The target, a fluoroacetyl-CoA-specific thioesterase-like domain-containing protein from Marinilabiliaceae, has the sequence: MDTQLKPGLHLSKKFNISENDLASTLQTSKVPFAATPSLIILMERVICEMISTHVPETYTSVSAEINIKHLIPVAAGDQVSCSVHLKFVEDTKLFFDFVIFNLEEDVVAIGAHERVLVETDTY

The starting binder is a 121-residue nanobody (VHH): QVQLVESGGGMVQPGGSLRLSCAASGFTLIDSHMSWVRRAPGKGPEWVSTIFRRRGFTSYAESVEGRFTISRDNAKNTLYLQMNSLKPEDTALYYCAKGFSFSGGEGLKYWGQGTQVTVSS

Predicted complex (target, then binder):
């Protein structure tokens, strides 16, 4: 595969948590804090941004595995930071680590993510 | 005043083991992310491992995972890196740093002077 994806690539982005991200809003809990799926969306967006700048436009990636520990609640109006790191490449399989922090730098969530590169026209 | 003093480096044959120590002063170690970063000859800094503040989750660079173990002794305010199955590619100056960055250095303000690890037959 002819890509610029090399182990060691990293990216970090900040996000504000909105009412639309809450577990109570998304019906995944009654508590008014960021839902685990909302944190997953943020993590995937950062990883997809990294991939998109290192592969031809005819390629995309699909999620194959998500491993996440959700440790600390985050309220609407609070900011989080998501750091991702390309750990390993095996043919078309891409393996990432990620960490999400709150403003106090406590770990909100941590885990791993596997994606598979595919050509958009043939998937 | 934040100070970090690394020790435990030396020369070792491939397959050998070393344990690095980092004595921290001027802050409480458990309240900070703590990282090991290394700089091989002619190369920029490379993130090796982090132990995260308070709960102590750990993360490792792929090149060292399964061989290296980061830990801390909060009573002694000391960070450790146990290095097993050492390879010539692990030859580097190893730094203890306060904080965390996957970039391995630029965002980290407090470093020790480093301890040299040399792996050669």

The site comprises target strands carrying H10, S83, H85, K87, D97, V99, F101 and I110, together with loop residues L71 and E104 to V107. The nanobody meets it with all three CDRs and part of its framework. Numbering is sequential along each chain and follows no antibody scheme. All structures and binding effects described here are computed, not measured.

Binding is first evaluated for F57I in CDR2, which is predicted to help. Phenylalanine rests on target L71, whereas isoleucine touches both L71 and I110, suggesting that a compact aliphatic group fits this hydrophobic patch better. Framework E62 also gains a salt bridge with target K87. This variant becomes the running best.

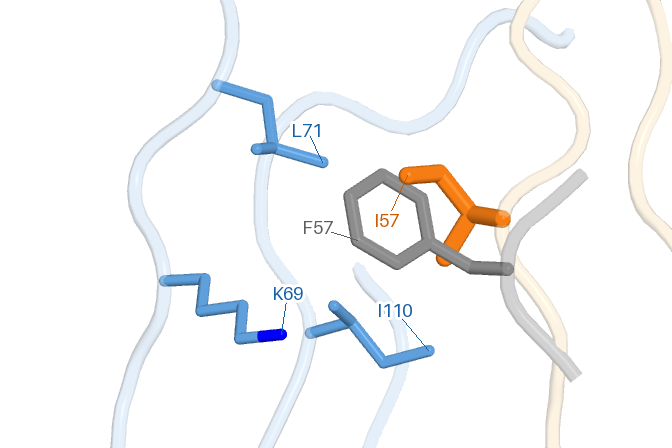
F57I is shown with the old side chain in gray, the new one in orange and target K69, L71 and I110 in blue. Dashes in these pictures mark polar contacts in a single prediction; only those that persist from model to model count as bonds in the text.

The binder bearing S103Y in CDR3 is expected to hold the target far less well than the running best. Serine and tyrosine both lie against target H10, so the contacts do not explain the loss, although the ring may be too bulky. Serine stays.

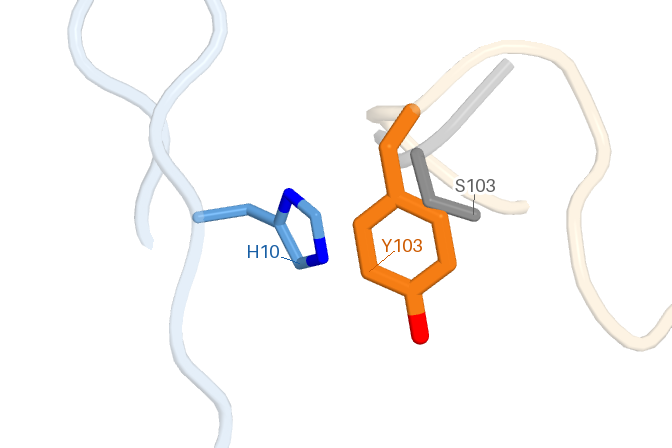
S103Y is shown beside target H10.

R53N in CDR2 gives what is predicted to be a far poorer binder. Arginine hydrogen-bonds to the backbone of target E104, leans on E105 and forms a salt bridge with D106. With asparagine the complex cannot be modelled reliably, so it is only an inference that this side chain is too short for the acidic loop. Arginine is kept.

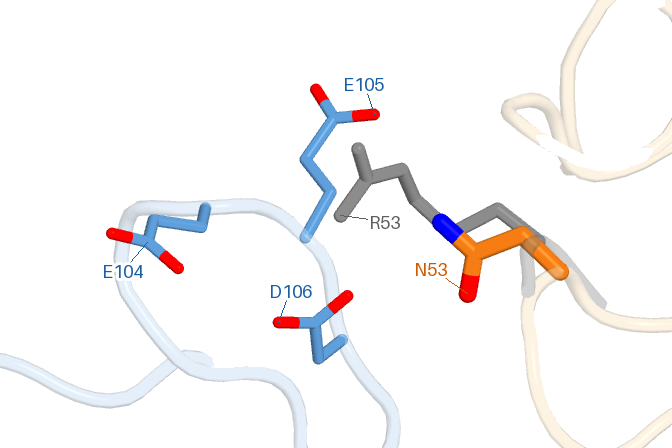
R53N is shown with target E104, E105 and D106.

Per the model, F52L in CDR2 probably impairs recognition severely. Phenylalanine spans target V99, F101, V107 and I110, while leucine reaches only V107. Binder H33 also loses target F101, and R53 loses E104 and E105. New contacts from binder H33, Y60 and F100 do not compensate. The ring, which is retained, appears both to cover the hydrophobic surface and to position its neighbours.

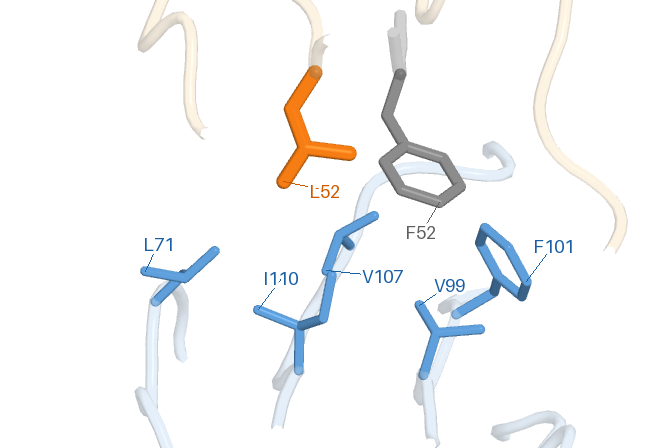
F52L is shown among target L71, V99, F101, V107 and I110.

R53Y, when placed in the running best, shifts predicted binding very unfavorably. No dependable binding geometry emerges to compare with arginine's hold on target E104 to D106. A rigid ring plausibly cannot follow the path of a long, flexible hydrogen-bond donor, and the variant is dropped.

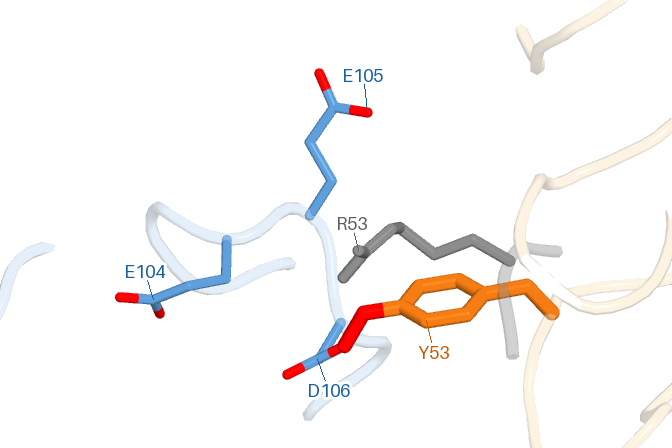
R53Y is shown with target E104, E105 and D106.

If R54K and S103V are tested together, they are expected to come out behind the running best. Arginine and lysine at CDR2 position 54 both merely graze target D106, and valine, like serine, sits against H10. Binder I57 gains target V107, but framework E65 loses its salt bridge with target K87. Neither substitution can be blamed alone, and the pair is set aside.

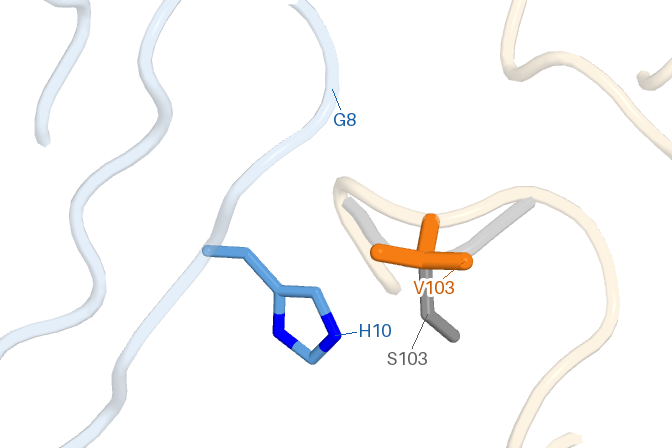
S103V is shown beside target G8 and H10.

Binding is next evaluated for F102S in CDR3, which is predicted to hurt greatly. In the running best, phenylalanine lies across target S83, V84, H85 and D97. The serine variant cannot be placed on the target with confidence, possibly because so small a group leaves these strands uncovered. It is not adopted.

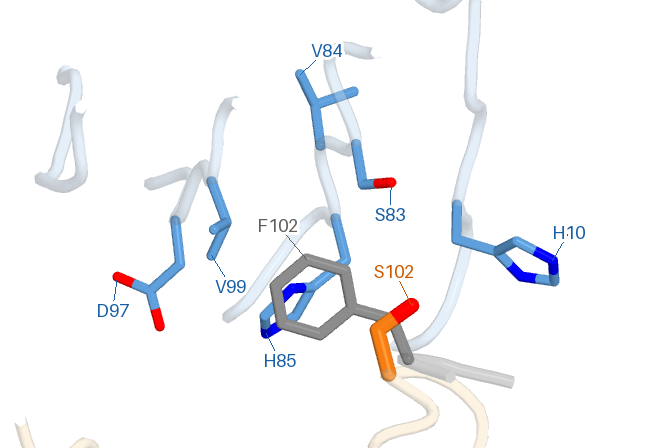
F102S is shown with target H10, S83, V84, H85, D97 and V99.

The binder bearing S103Q is computed to stick to the target less well than the running best. Glutamine keeps the contact with target H10 and hydrogen-bonds to it, but that bond may not repay the cost of ordering and desolvating a longer side chain. Serine remains.

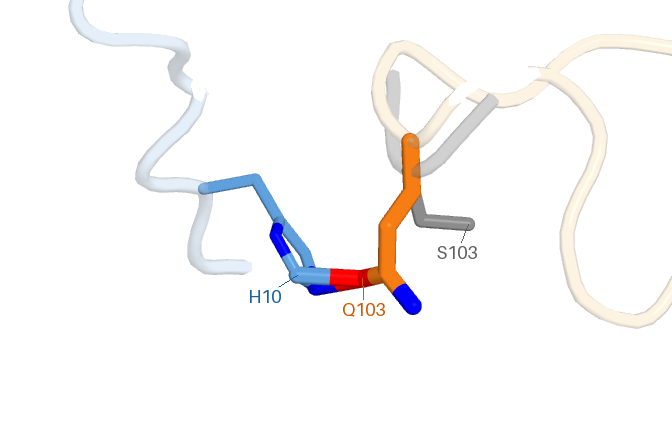
S103Q is shown beside target H10.

R53Q yields a binder predicted to be on par with the running best. Glutamine preserves the hydrogen bond to the target E104 backbone and the contact with E105, and replaces the D106 salt bridge with a hydrogen bond. Reach and hydrogen bonding therefore seem to matter more here than charge. With no clear gain, arginine is carried forward.

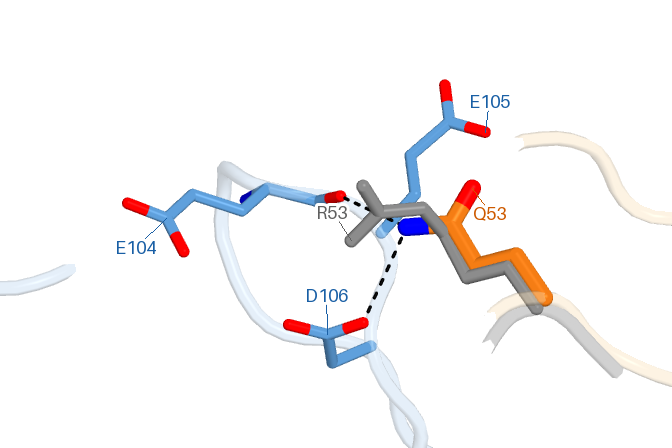
R53Q is shown with target E104, E105 and D106.

Per the model, S103H probably impairs recognition. Histidine touches target H10, as serine does, and forms a hydrogen bond with it. As with glutamine, the bond does not appear to offset the added size, and the running best is unchanged.

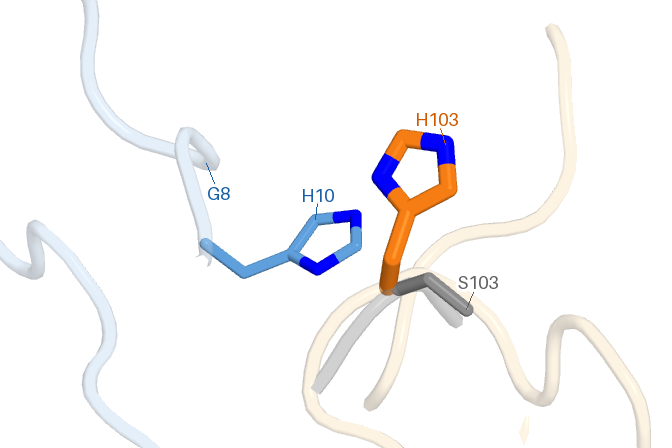
S103H is shown beside target G8 and H10.

F102R, placed in the running best, brings a large unfavorable shift in computed binding. Arginine hydrogen-bonds to target H85 and forms a salt bridge with D97, but gives up the ring's contacts with S83 and V84. Framework contacts also go, from W47 to target H85 and from E62 and E65 to K87. Polar pairing seems a poor replacement for a flat aromatic face, and the variant is discarded.

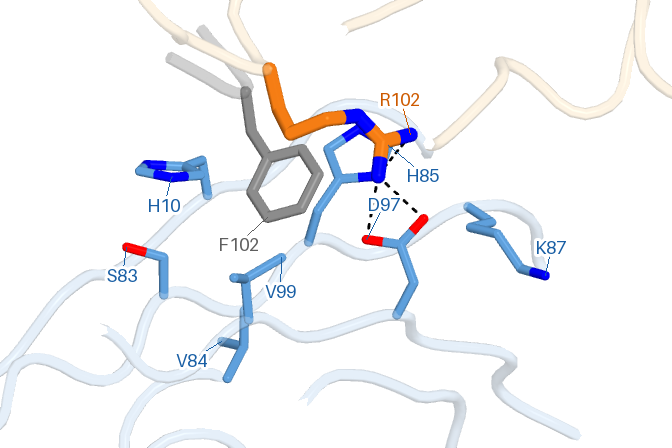
F102R is shown with target H10, S83, V84, H85, K87, D97 and V99.

If F102W is tested, it should by prediction come out ahead of the running best. Tryptophan retains target V84, H85 and D97, extends to H10 and hydrogen-bonds to S83, while binder F100 gains target V99. The indole probably suits these strands because it supplies a hydrogen-bond donor on a broader aromatic face. This variant, which also carries F57I, becomes the running best.

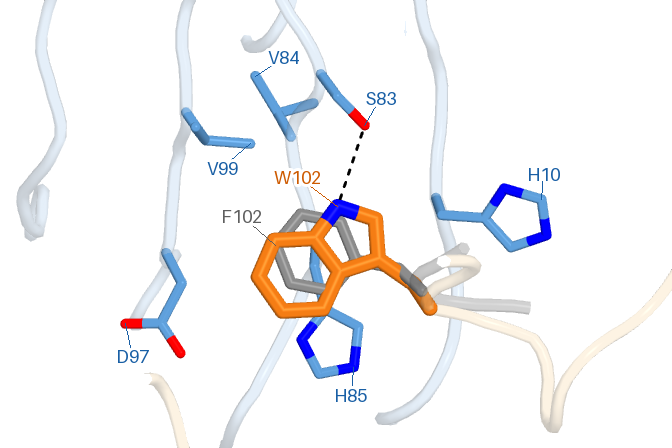
F102W is shown with target H10, S83, V84, H85, D97 and V99.

Binding is then evaluated for I57P with S103V, which together are predicted to help. Proline keeps target L71 and I110 and adds V107. Valine loses the hydrogen bond that serine makes to target H10 in this background, but touches both H10 and G8. Binder W102 gains target F98, and E65 loses its salt bridge with K87. Broader nonpolar contact may explain the gain, although neither substitution can be credited separately. Both enter the running best.

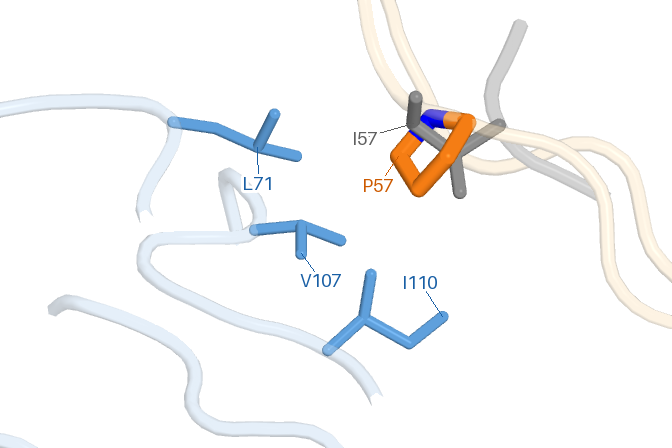
I57P is shown with target L71, V107 and I110.

The binder bearing R53N in this new background is expected to hold the target less well than the running best. Asparagine only brushes target E104, E105 and D106, without arginine's hydrogen bond or salt bridge, which supports the view that it is too short. Binder H33 also stops resting against E105, although E65 regains its salt bridge with target K87. Arginine stays.

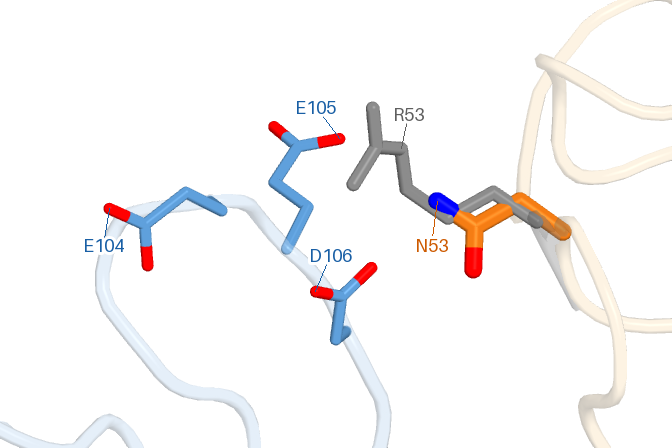
R53N is shown beside target E104, E105 and D106.

W102Q makes for a far poorer binder in the prediction. Tryptophan covers target H10, H85, D97 and F98 and bonds to S83, whereas glutamine engages only H85, through packing and a backbone hydrogen bond. Binder V103 picks up target H85, apparently too little to replace the aromatic surface. Tryptophan is retained.

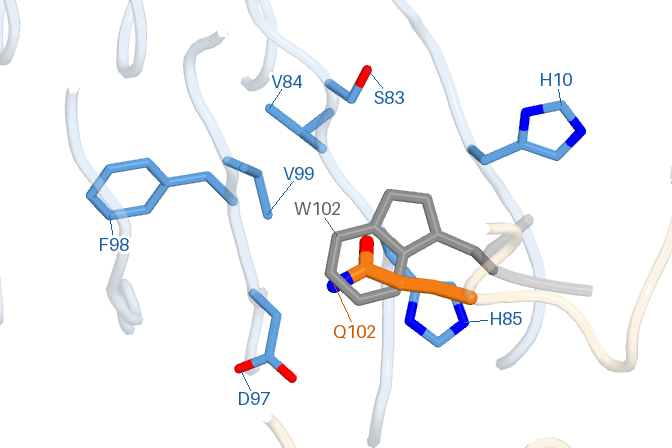
W102Q is shown with target H10, S83, V84, H85, D97, F98 and V99.

Per the model, H33Y in CDR1 combined with V103H probably impairs recognition severely. In the running best, H33 contacts target F101 and E105 and hydrogen-bonds to the E105 backbone, while V103 lies on G8 and H10. The variant docks differently: Y33 meets target F33, and H103 touches target L71 and bonds to the H70 backbone. Either substitution, or both, may disrupt the original arrangement, and neither is kept.

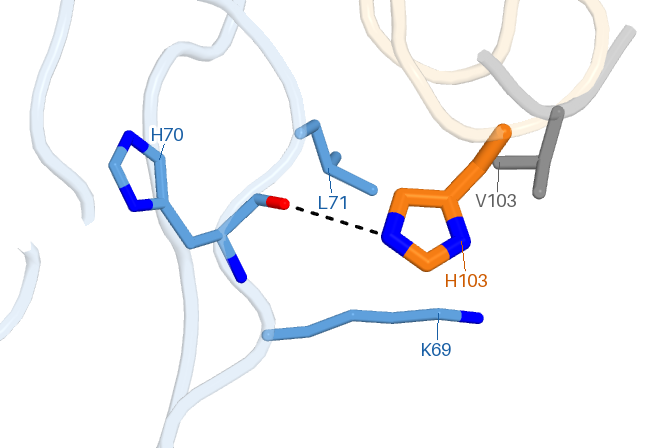
V103H is shown with target K69, H70 and L71, with the old binder superimposed on the new pose.

The best design overall differs from the start by F57P, F102W and S103V, and is predicted to bind far better, with a confidently modelled interface. Its sequence is: QVQLVESGGGMVQPGGSLRLSCAASGFTLIDSHMSWVRRAPGKGPEWVSTIFRRRGPTSYAESVEGRFTISRDNAKNTLYLQMNSLKPEDTALYYCAKGFSWVGGEGLKYWGQGTQVTVSS

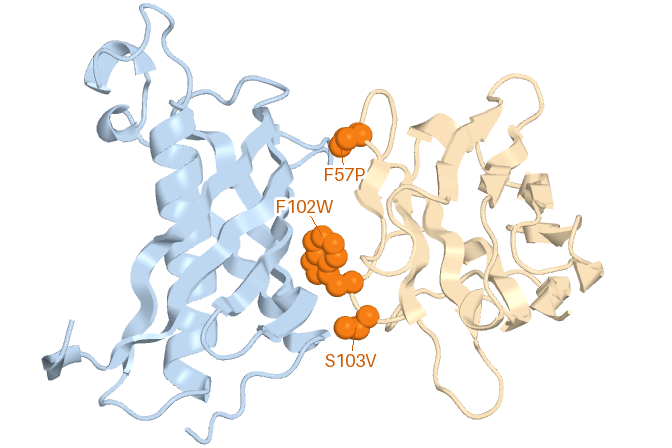
The final complex is shown with the target in pale blue, the binder in pale orange and the side chains that differ from the start as orange spheres.

The predictions favor a binder with two aromatic anchors. One is phenylalanine at 52, over target V99, F101, V107 and I110, where leucine falls far short. The other is position 102, over target H85 and D97, where tryptophan surpasses phenylalanine and serine, glutamine and arginine fare badly. Position 53 needs a long, flexible hydrogen-bond donor for the target's acidic loop, meaning arginine or glutamine rather than asparagine or tyrosine.

Around these, the predictions favor compact residues: isoleucine or proline at 57, and serine or valine at 103, with proline and valine supported only as a pair. Binder H33, E62 and F100 complete the interface, though none is varied alone. The substitutions to avoid are those that put bulk at 103 or trade an aromatic anchor for polar contacts, since a new hydrogen bond or salt bridge does not by itself ensure better predicted binding.